# Editing a nanobody against formate dehydrogenase subunit delta

A helical tyrosine, its ring met by two different nanobody loops, marked the binding site on formate dehydrogenase subunit delta from Pseudonocardia. All structures and binding changes here were computed, not measured in the lab.

Target: MKREESSIPTNVRMANDLAPYVRHFPAAVAHVELAEYLRRYWDSRMRLALFAQIDADQSGSDPLVLAAVALLRGQGTSLPDGP

Starting nanobody: QVQLVESGGGLVQAGGSLRLSCAVSGRTLNIFSVGWFRQAPGKEREFVATIFWSSGRTLYADSVKGRFTISRDTAKNMVFLQMNSLKIEDTALYYCAVRQAVFSGGGSPIGAKIYWGQGTQVTVSS

Here is the predicted structure of the unmutated complex.
Amino acid sequence: MKREESSIPTNVRMANDLAPYVRHFPAAVAHVELAEYLRRYWDSRMRLALFAQIDADQSGSDPLVLAAVALLRGQGTSLPDGP
Amino acid sequence: QVQLVESGGGLVQAGGSLRLSCAVSGRTLNIFSVGWFRQAPGKEREFVATIFWSSGRTLYADSVKGRFTISRDTAKNMVFLQMNSLKIEDTALYYCAVRQAVFSGGGSPIGAKIYWGQGTQVTVSS
Repeated sequence: MKREESSIPTNVRMANDLAPYVRHFPAAVAHVELAEYLRRYWDSRMRLALFAQIDADQSGSDPLVLAAVALLRGQGTSLPDGP
Repeated sequence: QVQLVESGGGLVQAGGSLRLSCAVSGRTLNIFSVGWFRQAPGKEREFVATIFWSSGRTLYADSVKGRFTISRDTAKNMVFLQMNSLKIEDTALYYCAVRQAVFSGGGSPIGAKIYWGQGTQVTVSS
């Protein structure tokens, strides 16, 4: 039986659910907090899946998630963080 | 589950210094970051500084950079805010906030909780 998770892939949904925990920061800081959370507590498999899901379709992603992912992938490093 | 006790506030002349402390107790596993926020009367609570627990990396609001320093003592679960060159606009109730990572029964990270202290008053006079 197929689950109907029609518009938001799993890792995007999980990342979106983290955004409320950082919204009390100014926007310029909130994405750094979120990026640090993902770097610290998500393993490389979880992060790579998130990146692939966003690359396929950005429309379901919270703007803070998109900014955090951009920071993880491009501003500070060109590779996912490993163990 | 997590309790926070701030101390070190008081009345200080402009240009002076204060050091705030935040003692974190209770269920302290998986502390992710600890920070300071402040709220002046009639204004929204604003971010001051945070320190990431494992790395010690710090972030500051632009308004306090170069004047305030956040630090931690991981053995004692304490966080400090050294406030130098205080200005009248620094007058506020200062809150410590702890962000604790939350994991599912299967060990997956599913979110974070934020806990707030009661606050300590800092009043800067001219």

Numbering is sequential along each chain, rather than by an antibody scheme. Each round edited the parent sequence, meaning the best nanobody so far.

## Round 1: F32D and G111D

Placed in the parent sequence, these edits seemed inconsequential for predicted binding. In CDR1, Phe32 had packed against target Glu36, Tyr37 and Tyr41, while the Gly111 backbone in CDR3 hydrogen-bonded to Tyr37. The aspartates kept none of this, but the nanobody docked differently, so the tie said little about the original site. Neither edit was kept.

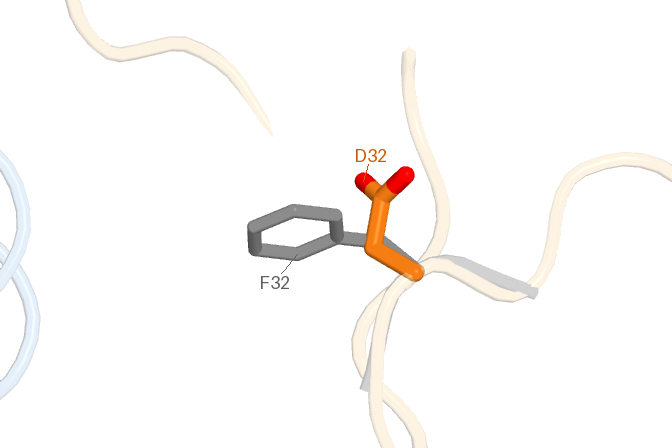
F32D, with the old binder laid onto the new pose and no target residue near enough to draw; close-ups show old side chains gray, new ones orange and target residues blue. Here and below, any dashes link polar atoms that lie close in one sampled model; the text follows the consensus of the predictions, so the two can differ.

## Round 2: F103L and P109A

On this prediction, the two CDR3 edits would weaken binding. Leu103 still met target Tyr41. Pro109 had touched target Tyr37, Tyr41, Trp42 and Met46, but alanine reached only the tyrosines. Lost nonpolar contact plausibly contributed, and the parent stayed.

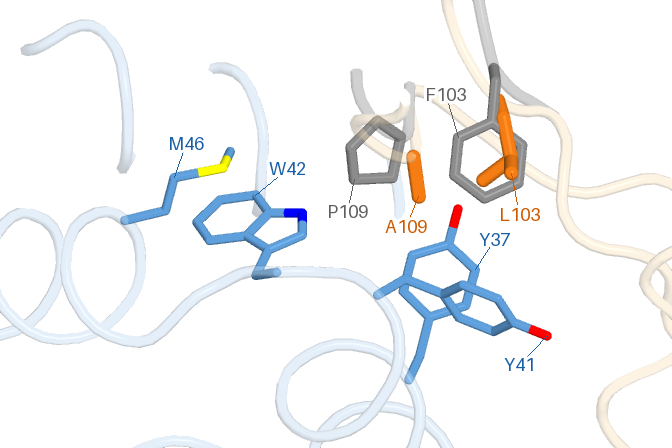
P109A and F103L with target Tyr37, Tyr41, Trp42 and Met46.

## Round 3: I31L and R57S

This mutant was classed as neutral for predicted affinity and set aside. Leu31, like isoleucine, only grazed target Tyr41. Ser57 gave up CDR2's salt bridge to target Glu36, suggesting that this charge pair was dispensable.

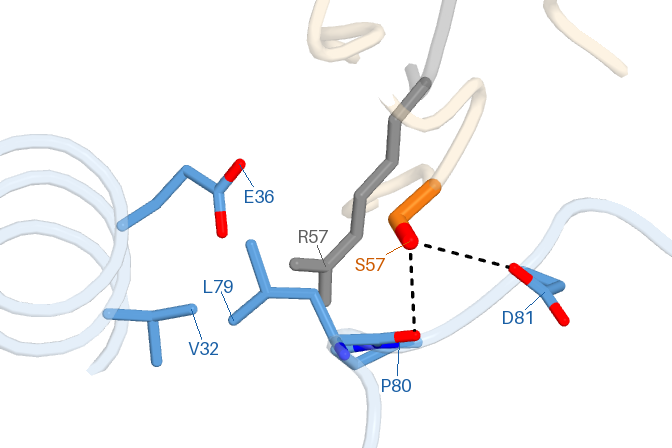
R57S with target Val32, Glu36 and Leu79.

## Round 4: R57K and P109I

Compared with the parent sequence, this pair was predicted to reduce affinity sharply, and was dropped. No reliable pose emerged. Since the binder had tolerated serine at 57, suspicion fell on replacing proline's compact, loop-stiffening ring with a branched side chain.

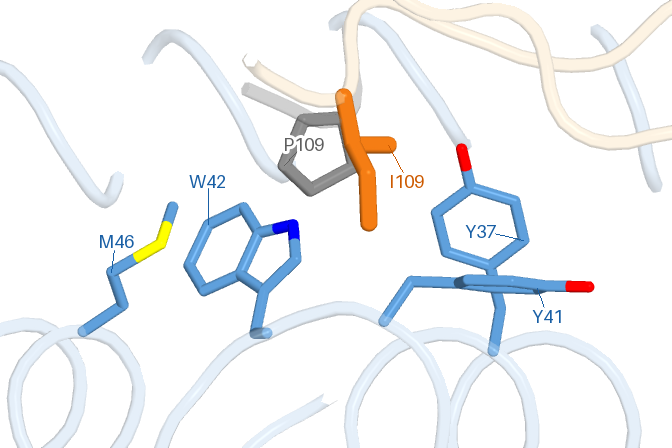
P109I with target Tyr37, Tyr41, Trp42 and Met46.

## Round 5: N30Y and A112P

One would expect this variant to bind more weakly, so the parent remained. Asn30 had brushed target Tyr41, and Ala112 had rested against target Tyr21. Proline may have strained CDR3, but the new pose was too uncertain to tell.

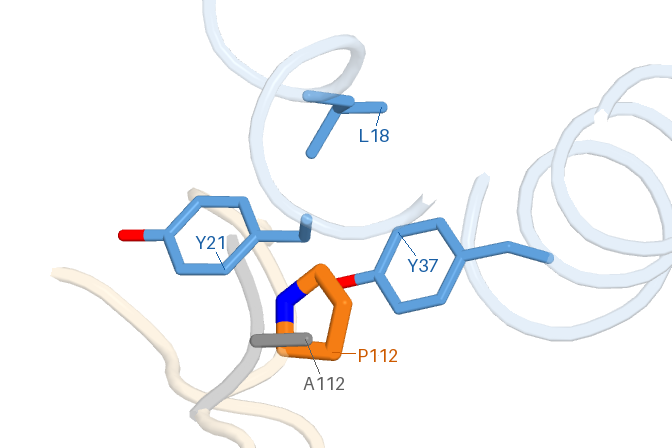
A112P with target Leu18, Tyr21 and Tyr37.

## Round 6: A101I and P109W

These CDR3 edits appeared highly unfavorable to predicted binding and were discarded. Both enlarged residues that had packed against target Tyr41. Crowding was a reasonable guess, though no dependable pose supported it.

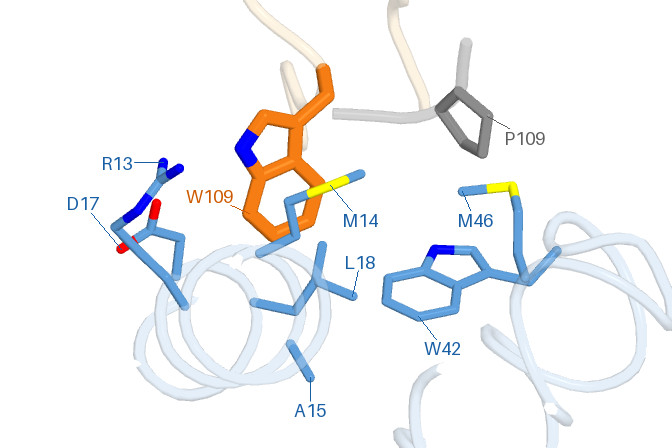
P109W, laid onto the earlier pose, with target Met14, Leu18, Trp42 and Met46.

## Round 7: A101M and P109Y

The prediction was that these edits would make binding much weaker, and again the pose was unresolved. Flexible methionine and a smaller aromatic apparently suited the target's Tyr41 patch no better. The parent kept Ala101 and Pro109.

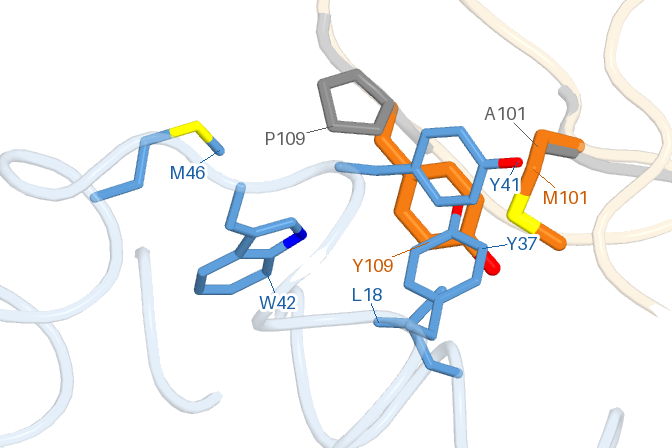
P109Y and A101M, laid onto the earlier pose, with target Tyr37, Tyr41, Trp42 and Met46.

## Round 8: L59V and A101G

The model classed this mutant as affinity-reducing, and it was passed over. Leu59 in CDR2 had packed on target Val32, and Ala101 on target Tyr41. Trimming both could have removed useful contact, but the complex could not be placed with confidence.

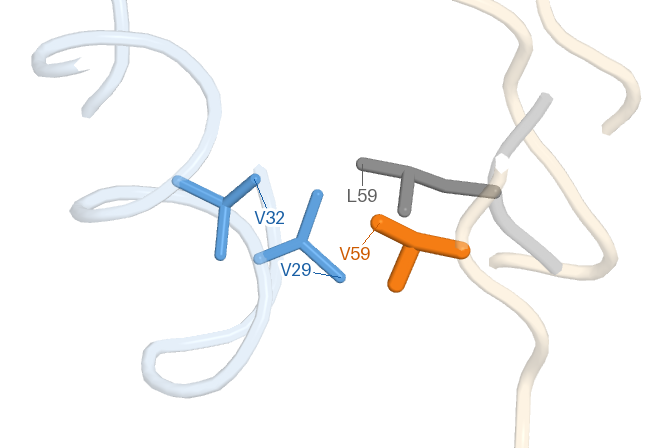
L59V with target Val29 and Val32.

## Round 9: V102L and K113E

Together, these CDR3 edits were predicted to enhance affinity. Val102 had only skimmed target Tyr37, whereas the longer leucine packed against target Tyr21. Residue 113 stayed at the fringe of Tyr21 despite its reversed charge. The new packing offered an explanation, though neither edit was tested alone. Both entered the parent sequence.

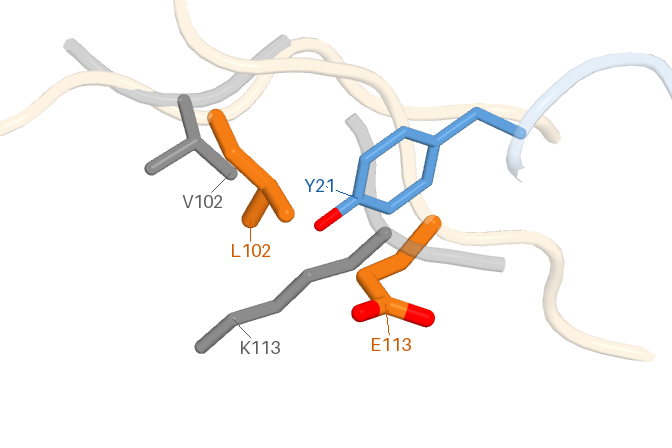
V102L and K113E with target Tyr21.

## Round 10: L102Y and I114V

One would expect this variant to bind far more weakly than the new parent, which was retained. Tyr102 traded packing on target Tyr21 for a hydrogen bond, and the shorter Val114 lost isoleucine's contact with target His24. Binder Pro109 gained packing on target Met46, apparently too little to compensate.

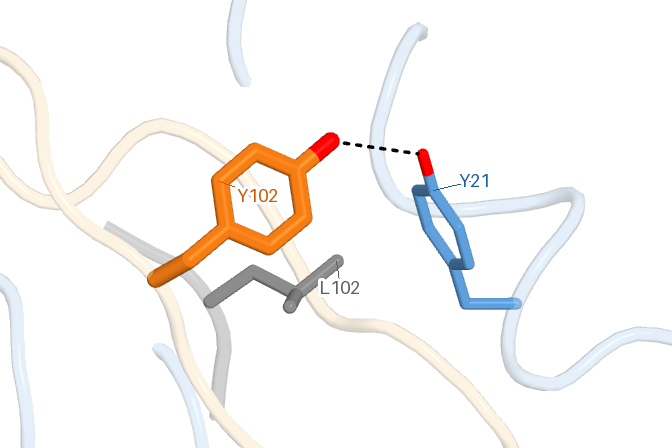
L102Y with target Tyr21.

## Round 11: I31V and T50P

This pair seemed strongly unfavorable to modelled binding and was rejected. Val31 still just grazed target Tyr41. Thr50 had brushed target Glu33, while proline packed on target Phe25, and other contacts appeared too. Those gains did not explain the result; proline may have disturbed the strand at the base of CDR2.

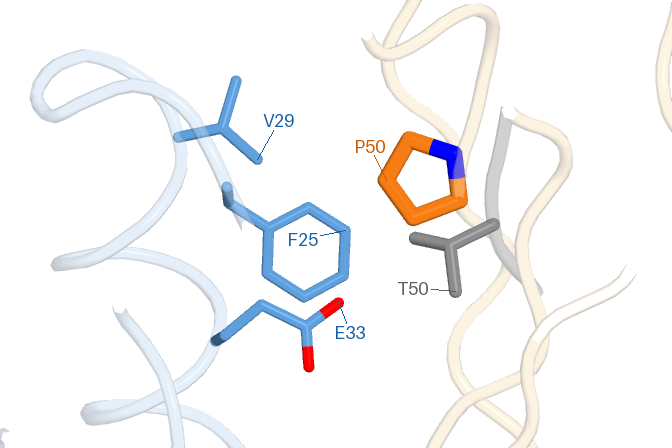
T50P with target Phe25, Val29 and Glu33.

## Round 12: S55T and A101S

On this prediction, the edits would weaken binding greatly, so neither advanced. Ser55 in CDR2 had lain loosely beside target Glu36 and Arg39. No trustworthy pose resulted, but larger, smaller and now polar replacements for binder Ala101 had all accompanied losses, hinting at a close fit against target Tyr41.

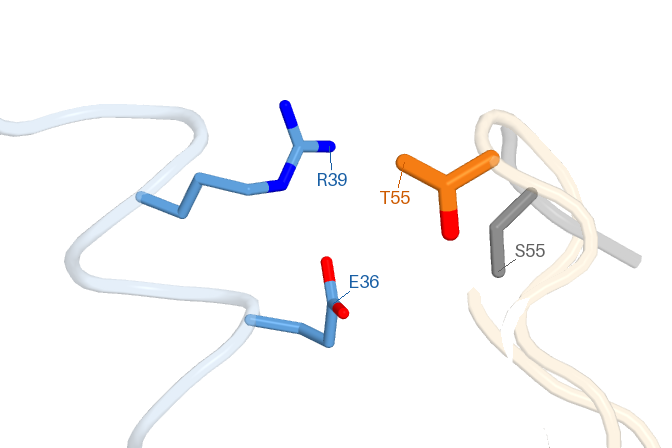
S55T with target Glu36 and Arg39.

## Round 13: I110M and G111Y

This mutant was classed as severely reducing predicted affinity and went no further. Ile110 had lightly touched target Leu18, Tyr21 and Tyr37. A ring at binder position 111 may have disrupted the backbone hydrogen bond to target Tyr37, though the pose was too uncertain to check.

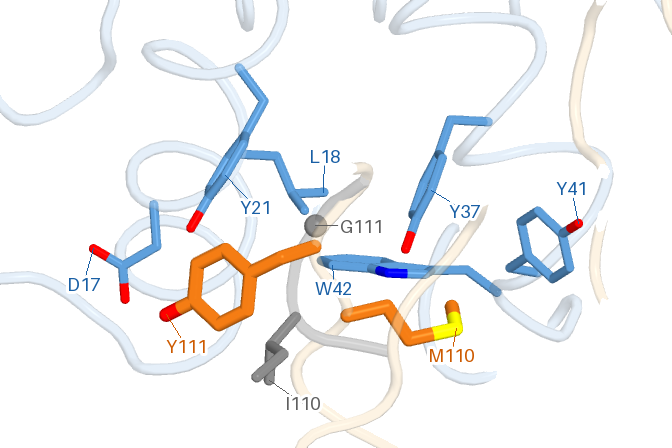
G111Y and I110M with target Leu18, Tyr21, Tyr37 and Tyr41.

## Round 14: F32V and R99L

These edits were predicted to enhance affinity greatly. Binder Val32 kept phenylalanine's contacts with target Glu36, Tyr37 and Tyr41. In CDR3, Arg99 had formed a salt bridge with target Glu33, hydrogen-bonded to the Tyr21 backbone and packed on Phe25; leucine simply packed against Tyr21 and Glu33.

Binder Asn30 gained packing on target Tyr41, the Ile31 backbone hydrogen-bonded to that tyrosine, and binder Thr50 hydrogen-bonded to target Glu33. Meanwhile, binder Arg57 lost its salt bridge and Pro109 left target Tyr37 and Tyr41. Perhaps the smaller side chains let the loops settle more favorably. Both edits joined the parent sequence, sharing the credit.

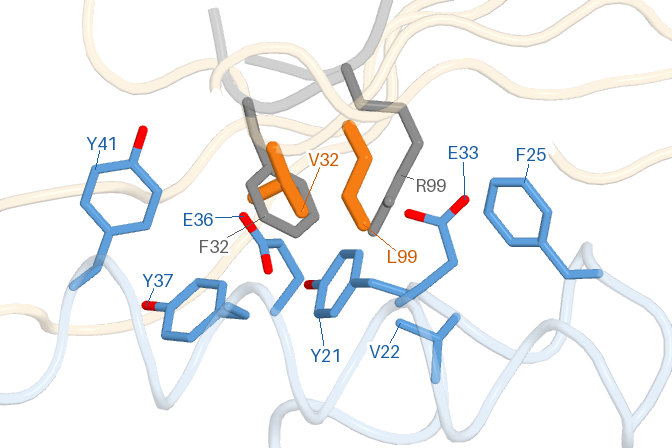
F32V and R99L with target Tyr21, Glu33, Glu36, Tyr37 and Tyr41.

## Round 15: G111S and I114Y

One would expect much weaker binding from this variant, which was not kept. Ser111 retained the backbone bond to target Tyr37 and added a hydrogen bond to Tyr21, while Tyr114 reached target Phe25 as well as His24. However, binder Leu99 lost its packing on target Tyr21, and Ala112 on Tyr37. The extra bulk may have displaced CDR3.

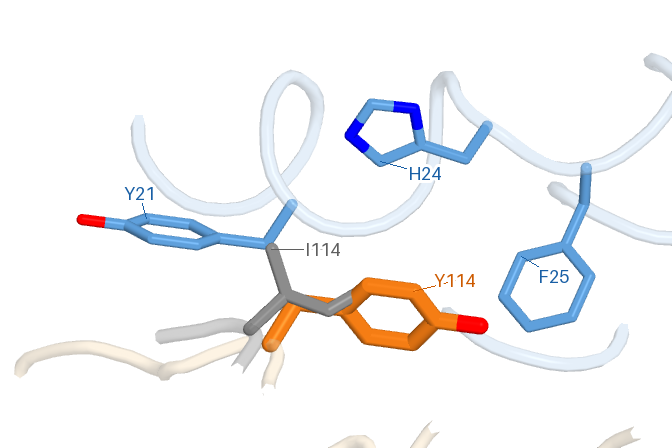
I114Y with target Tyr21, His24 and Phe25.

## Round 16: N30H and F52L

These edits seemed to make no difference to predicted binding. His30 packed on target Tyr41 as asparagine had. In CDR2, Leu52 kept target Glu36 but lost Val32 and Glu33, and binder Ser54 lost its hydrogen bond to Glu36. This edge appeared forgiving, and the parent stood.

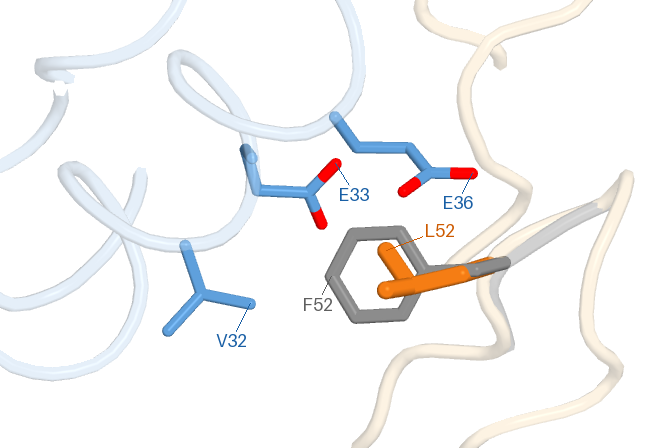
F52L with target Val32, Glu33 and Glu36.

## What the target wants

The best design came from round 14 and carried F32V, R99L, V102L and K113E. Its modelled interface was confident, and its predicted binding far exceeded the starting nanobody's.

Final nanobody: QVQLVESGGGLVQAGGSLRLSCAVSGRTLNIVSVGWFRQAPGKEREFVATIFWSSGRTLYADSVKGRFTISRDTAKNMVFLQMNSLKIEDTALYYCAVLQALFSGGGSPIGAEIYWGQGTQVTVSS

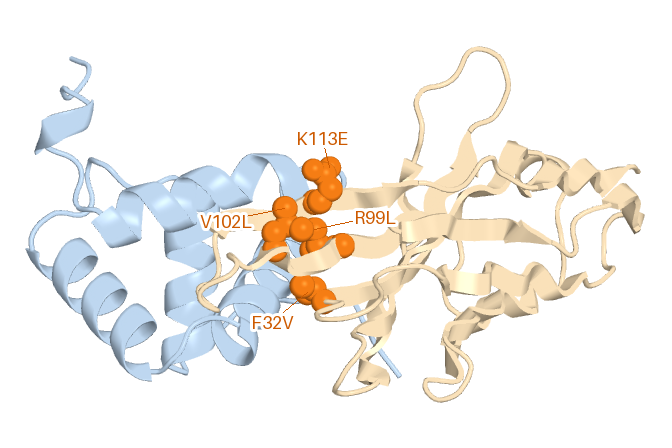
The final complex, with the target pale blue, the binder pale orange and the changed side chains as orange spheres.

The predictions favored compact, nonpolar side chains against the target's tyrosines: binder Val32 and Ala101 on Tyr37 and Tyr41, Leu99 on Tyr21, and Ala112 on Tyr21 and Tyr37. Binder Pro109 covered target Trp42 and Met46, while the backbones of Ile31 and Gly111 hydrogen-bonded to target Tyr41 and Tyr37, respectively.

Around the target's His24–Pro26 loop, the model placed binder Ile114 and the framework aromatics Phe37, Phe47 and Trp116. Target Glu33 and Glu36 were served by the hydroxyls of binder Ser33, Thr50 and Ser54, with no apparent need for salt bridges.

Although every edit came paired with another, the predictions argued against replacing binder Ala101, Pro109 or Ile114, introducing proline at 50 or 112, or crowding CDR3 with new aromatic rings.